# Nanobody swaps against an ABM domain-containing protein

The target, an ABM domain-containing protein from Bacillales: MIIIHAYLVVDPKHREEFLTLSKSIVEGSQAEEGNITYRLFEESDQPNSFVIVERWKDQAAVDFHNQTAHFLNFVGQVPALVLEPVNAEVYEVVDN

The starting nanobody, numbered sequentially along its chain: EVQLVESGGGLVQAGGSLRLSCVASGINISNDYMAWYRQPPGNERDWVATIKDDGTEDADSVKGRFTVSRDNAKNTLYLQMNSLEPEDTATYYCWDRAEWIWGQGTLVTVSS

Computed backbone of the complex, before any changes:
Amino acid sequence: MIIIHAYLVVDPKHREEFLTLSKSIVEGSQAEEGNITYRLFEESDQPNSFVIVERWKDQAAVDFHNQTAHFLNFVGQVPALVLEPVNAEVYEVVDN
Amino acid sequence: EVQLVESGGGLVQAGGSLRLSCVASGINISNDYMAWYRQPPGNERDWVATIKDDGTEDADSVKGRFTVSRDNAKNTLYLQMNSLEPEDTATYYCWDRAEWIWGQGTLVTVSS
């Protein structure tokens, strides 16, 4: 299982655009066969600080996700909406 | 400041070759999951090739013709494009997964 945490610091001027854009990637990602979960969270005490929490069956599922239209549309537009580069942390979880 | 800068695009006749470069600054790309994408005129951005810790992957449309590689000493990602076809005409972008960073793109035009 692959876990991804993508941290985003959204420019307050672009908050509504970001939230609208994020709906398509959340819906598209949740529809992928290899997706376990795909959820957007906001930090309760830090407005416009978000994390996308993703769980994928395996690396092949992540590779497929990175080729989808909803992924490319989102990551293509996000740089104009954030105050700093996204921080994507990737973890491989070994079955036990 | 983290930046990716693509270069090496231009006009080439079908059957020709080009090598694209993506120079990174502000990050070390040595072990990063990185990819090349392309956007044909009037179309959506498509995946071309990926480089990972354990190897590379190529889209079927470019398999055997394009090779992705990395020079750690120059902090640079490359795309070697051979046997170019008019359908390869696009703006080419490099992307880094760790920071979700794109370059500004480099235009490749393949004439028949």

Every structure and binding effect described here is a computed prediction, and none has been measured.

## 1. Y33->K

The binder's Y33, in CDR1, hydrogen-bonds to D63 and N66 on a target helix. Is Y33->K predicted to weaken binding?

Yes, severely, and the mutant has no reliable docked position. Lysine could in principle pair with D63, but its flexible chain is probably a poor substitute for a hydroxyl held in place by a rigid ring. The starting design remains the incumbent, the best design so far.

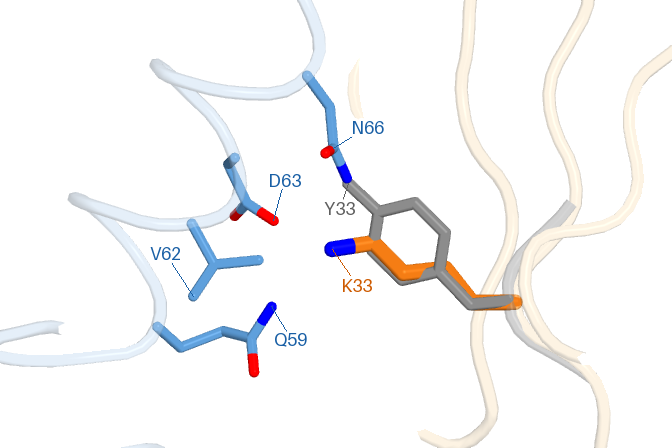
Y33->K laid onto the earlier design's pose, with the old side chain gray, the new one orange and target residues Q59, V62, D63 and N66 blue. Throughout, dashed lines are the polar contacts of just the one model drawn; the discussion ignores those that don't recur across predictions.

## 2. I101->E

In CDR3, the binder's I101 rests against P85 in a target loop. Is I101->E bad news for predicted binding?

Yes, very bad news. The complex becomes too uncertain to read contacts from. A proline ring offers a carboxylate no partner, so the likely cost is trading a nonpolar contact for an unpaired charge. The swap is dropped.

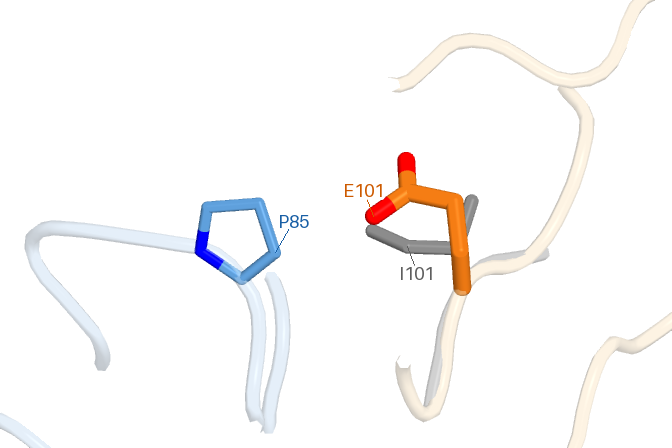
I101->E beside the target's P85.

## 3. Y33->R

The incumbent still has Y33, with its hydrogen bonds to the target's D63 and N66. What does Y33->R do to the nanobody's predicted affinity?

It lowers it sharply, leaving no trustworthy binding arrangement. Arginine is a good hydrogen-bond donor, yet it fares as lysine does. This suggests that a positive charge near D63 cannot make up for tyrosine's geometry, and Y33 stays.

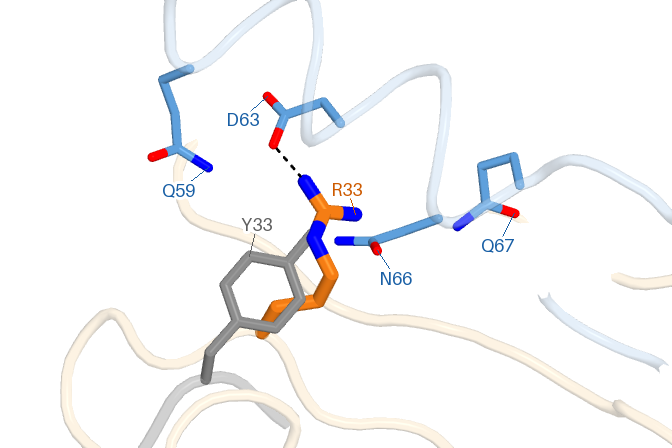
Y33->R with the target's Q59, D63, N66 and Q67.

## 4. I101->T

The binder's I101 meets the target's P85 with a branched hydrocarbon side chain. Does I101->T make the nanobody stickier in the prediction?

No, less sticky, and how the mutant sits on the target is unclear. Threonine keeps the branching but is shorter and more polar, so it may cover the proline less well. The incumbent is unchanged.

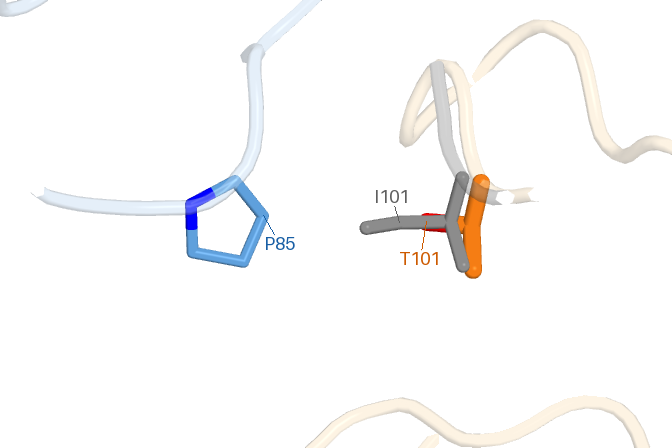
I101->T next to the target's P85.

## 5. I101->F

Phenylalanine puts a flat, nonpolar ring where the binder's I101 touches the target's P85. Does I101->F weaken modelled binding?

Yes, it does, again without a dependable pose. Being hydrophobic is evidently not enough. With glutamate and threonine also losing, the position seems to need isoleucine's size and shape as well as its nonpolar surface, so I101 stays.

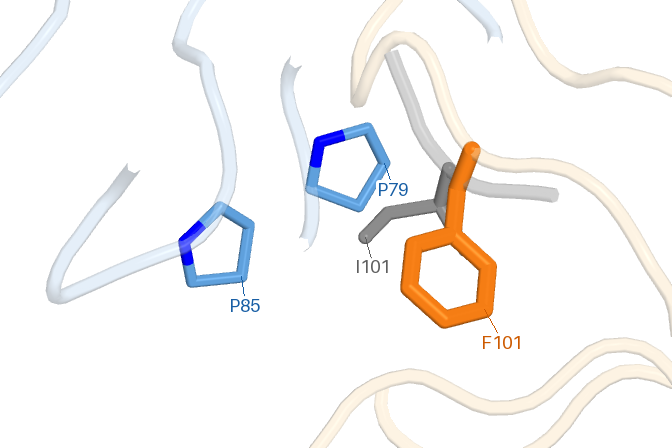
I101->F with the target's P79 and P85.

## 6. R97->Q

The binder's R97, in CDR3, lies against V90 on a target strand. Is R97->Q bad news for the binding we expect?

No, it is very good news, and this mutant becomes the incumbent. Q97 only grazes the target's I4, V62, N66, A88 and V90, while the binder's K52 gains close contact with the target's D63.

Such light contacts hardly explain so large a gain. One plausible reading is that arginine brings a bulky, charged group into a mostly nonpolar patch, where shorter, neutral glutamine is easier to accommodate.

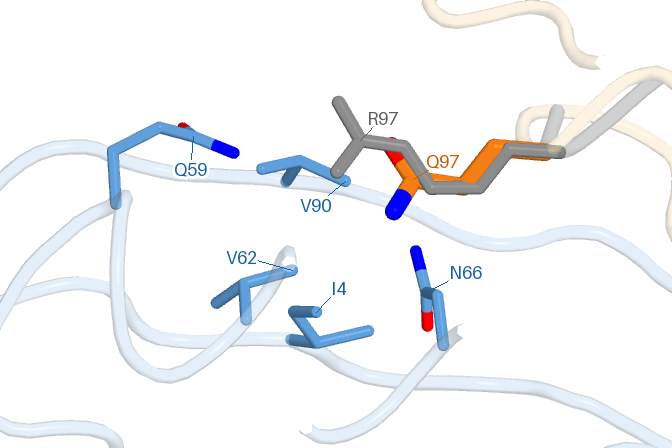
R97->Q among the target's I4, Q59, V62, N66 and V90.

## 7. A98->R

The binder's A98, in CDR3, forms a backbone-to-backbone hydrogen bond with A88 on a target strand. What does A98->R do to computed affinity?

Nothing meaningful; it holds steady. R98 makes the same bond and adds no new contact. Because the bond uses main-chain atoms, the side chain probably matters little here. The incumbent keeps A98.

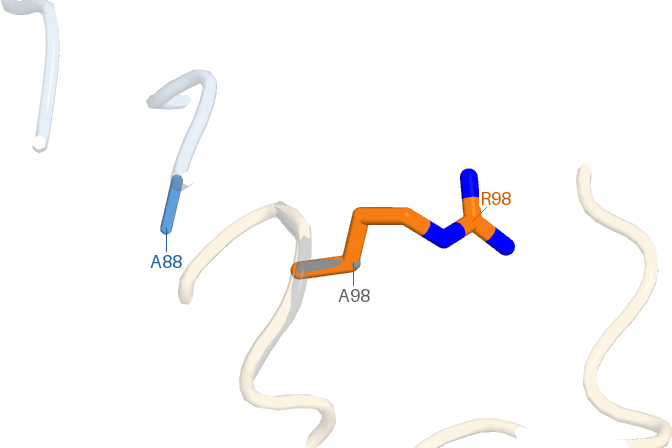
A98->R alongside the target's A88.

## 8. Y33->H

In the incumbent, Y33 hydrogen-bonds to the target's D63 and N66 and also leans on N66. Should we expect Y33->H to make the binder stickier?

No, far less sticky, and the mutant cannot be placed on the target with confidence. Histidine is both aromatic and polar, but its nitrogens probably fall short of where the tyrosine hydroxyl reaches. The swap is set aside.

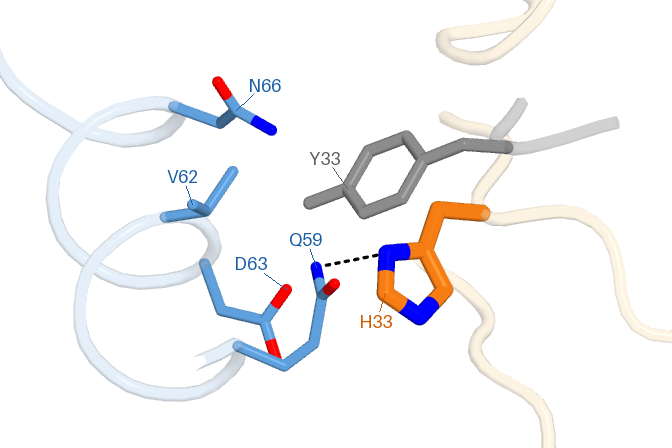
Y33->H with the target's Q59, V62, D63 and N66.

## 9. E99->W

In CDR3, the binder's E99 lies against the target's P85 and shares a backbone hydrogen bond with V86 in the same loop. Is E99->W expected to weaken binding?

Yes, it is. W99 merely brushes P85 and V86, and the backbone bond is gone. Elsewhere, the binder's K52 gains contact with the target's Q59 and its Q97 hydrogen-bonds to N66, but its W102 loses contact with G76. The bulky indole likely pushes CDR3 away from the loop, at a cost the new contacts do not repay. The incumbent stands.

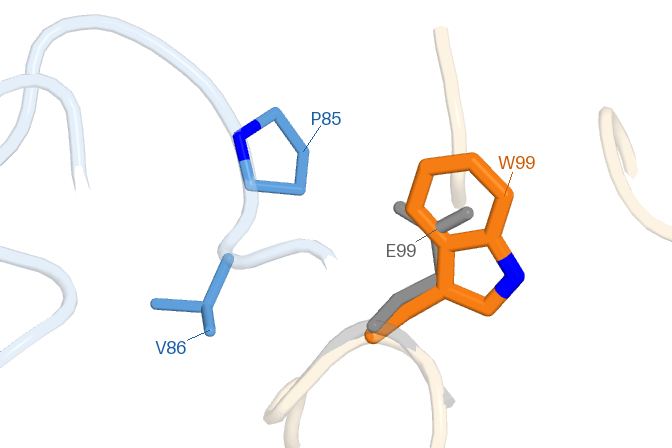
E99->W beside the target's P85 and V86.

## 10. E99->M

The incumbent's E99 still touches the target's P85 and bonds to the backbone of V86. Is E99->M bad news for modelled binding?

No, it is good news, and the mutant takes over as incumbent, carrying R97->Q with it. M99 keeps both the P85 contact and the backbone bond.

Since the contacts are unchanged, the gain probably comes from their chemistry. Methionine is about as long as glutamate but uncharged, which suits a proline surface. Unlike tryptophan, it is slim and flexible enough to leave the backbones paired.

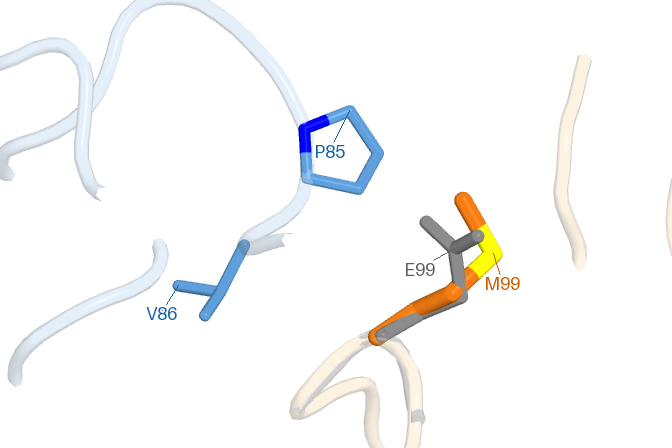
E99->M beside the target's P85 and V86.

## 11. Y33->F

The binder's Y33 sits against the target's N66 and hydrogen-bonds to it and to D63; phenylalanine is the same residue without the hydroxyl. What does Y33->F do to predicted affinity?

It lowers it greatly. F33 loses both hydrogen bonds and only skims the target's Q59 and V90. The binder's framework shifts too. Its Y37 gives up the target's L72 and the backbone of N66, instead bonding to the backbone of D63 and bonding to and resting on N66. Its W47 loses the target's Q67.

Removing just the hydroxyl rearranges this side of the interface, which suggests that it fixes the nanobody's position along the helix. Y33 is retained.

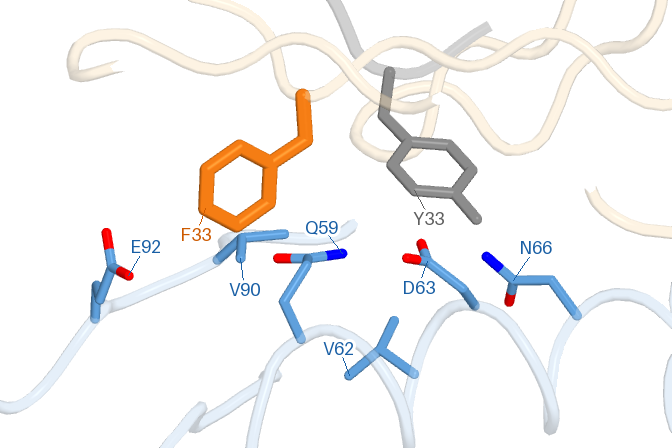
Y33->F with the target's Q59, V62, D63, N66, V90 and E92.

## 12. K52->R

In CDR2, the incumbent's K52 forms a salt bridge with the target's D63 and lies against Q59, both in a helical stretch. Does K52->R make the binder stickier in the model?

Yes, stickier, and this mutant is the new incumbent, keeping Q97 and M99. R52 has the same partners, so the contacts alone do not explain the gain. Arginine's flat guanidinium group may engage the carboxylate better than lysine's amine does, while offering Q59 a broader surface.

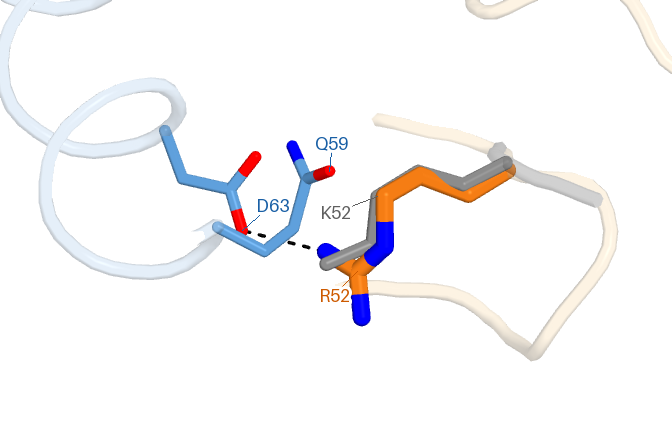
K52->R with the target's Q59 and D63.

## 13. A98->R

In an incumbent that now includes M99 and R52, A98 still pairs its backbone with the target's A88. Does A98->R weaken predicted binding in this setting?

No, binding looks unaffected. R98 preserves the backbone bond and finds no further partner. The same result in a different background supports the idea that the main chain does the work here. A98 stays.

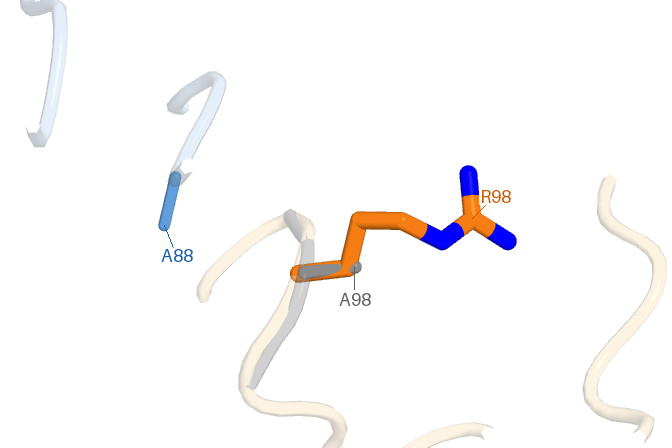
A98->R next to the target's A88.

## 14. E57->Y

The binder's E57, in CDR2, holds a negative charge close to the target's negatively charged D63. Is E57->Y bad news for computed binding?

Yes, very bad news. Y57 settles against the target's Q59, and the binder's Y33 gains a hydrogen bond to Q59 and contacts with Q59 and V62. However, Y33 no longer rests on N66, and the binder's Y37 loses both L72 and its bond to the N66 backbone.

The large ring seems to shift the nanobody toward Q59, outweighing any relief from charge repulsion. E57 may also help to position the binder's R52, though this mutant does not test that separately. The incumbent keeps E57.

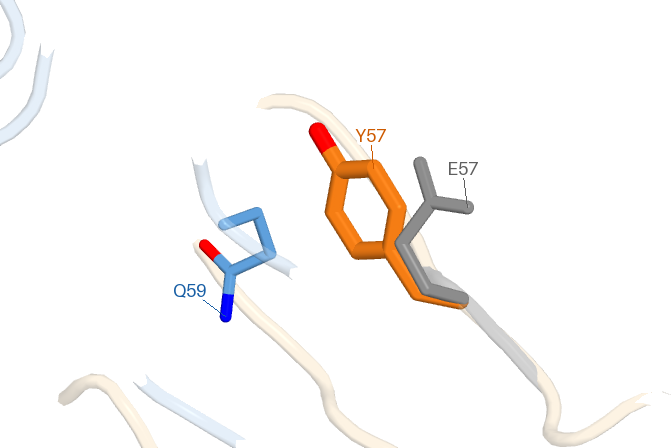
E57->Y near the target's Q59, with the old binder laid onto the new pose.

## 15. S30->E

The binder's S30, in CDR1, makes no consistent contact with the target. What does S30->E do to expected affinity?

Nothing of note. E30 stays clear of the target as well, so its charge probably just faces solvent. The swap is not carried forward.

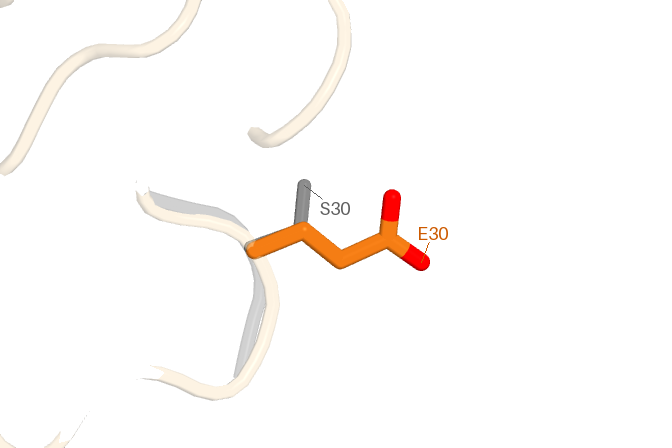
S30->E, with no target residue close enough to be drawn.

## 16. G55->K

In CDR2, the binder's G55 has no lasting contact with the target. Is G55->K predicted to make the nanobody stickier?

No, less sticky. K55 finds no target partner either, yet the binder's Y33 stops resting on the target's N66 and its W102 loses G76. The effect appears indirect: glycine allows backbone angles that other residues resist, so lysine may reshape CDR2 and tilt the binder. The incumbent holds.

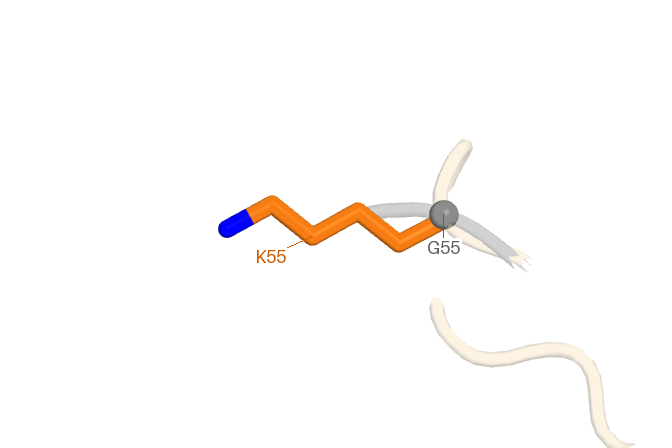
G55->K, with no target residue near enough to be drawn.

## What this target wants from a binder

The best design overall combines K52->R/R97->Q/E99->M. It has a confidently modelled interface and is predicted to bind far better than the starting nanobody.

Its sequence: EVQLVESGGGLVQAGGSLRLSCVASGINISNDYMAWYRQPPGNERDWVATIRDDGTEDADSVKGRFTVSRDNAKNTLYLQMNSLEPEDTATYYCWDQAMWIWGQGTLVTVSS

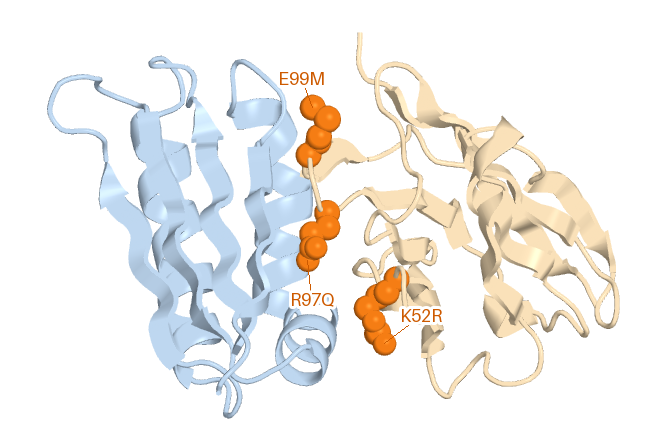
The whole final complex, with the target pale blue, the binder pale orange and the side chains that differ from the start as orange spheres.

At the target's polar helical face, the predictions favor precisely placed partners. Binder position 33 needs tyrosine, whose hydroxyl reaches D63 and N66; lysine, arginine, histidine and phenylalanine all fare far worse. Position 52 prefers arginine to lysine for the salt bridge with D63.

Along the target's strand and loop, the predictions favor backbone pairing and uncharged side chains of moderate size. Binder positions 98 and 99 bond to the main chain of A88 and V86. Position 98 accepts alanine or arginine, 99 does best with methionine against P85, and 97 strongly prefers glutamine to arginine. Isoleucine is the best residue tried at 101, even though it makes no steady target contact in the final model.

Aromatic binder residues carry the rest of the modelled interface. W100 meets the target's A6, F74, V75 and V86, W95 meets F71, and W102 covers V75 and G76 while bonding to the V75 backbone. In the framework, Y37 engages L72 and the N66 backbone, and W47 rests on Q67. None of these is swapped here, so the case for keeping them rests on their contacts alone.

The predictions argue against bulky rings at binder positions 57 and 99, and against replacing G55 with lysine. They also favor judging a swap by the whole interface: removing an apparent charge clash or adding a contact can lose ground if the existing backbone bonds and aromatic contacts slip.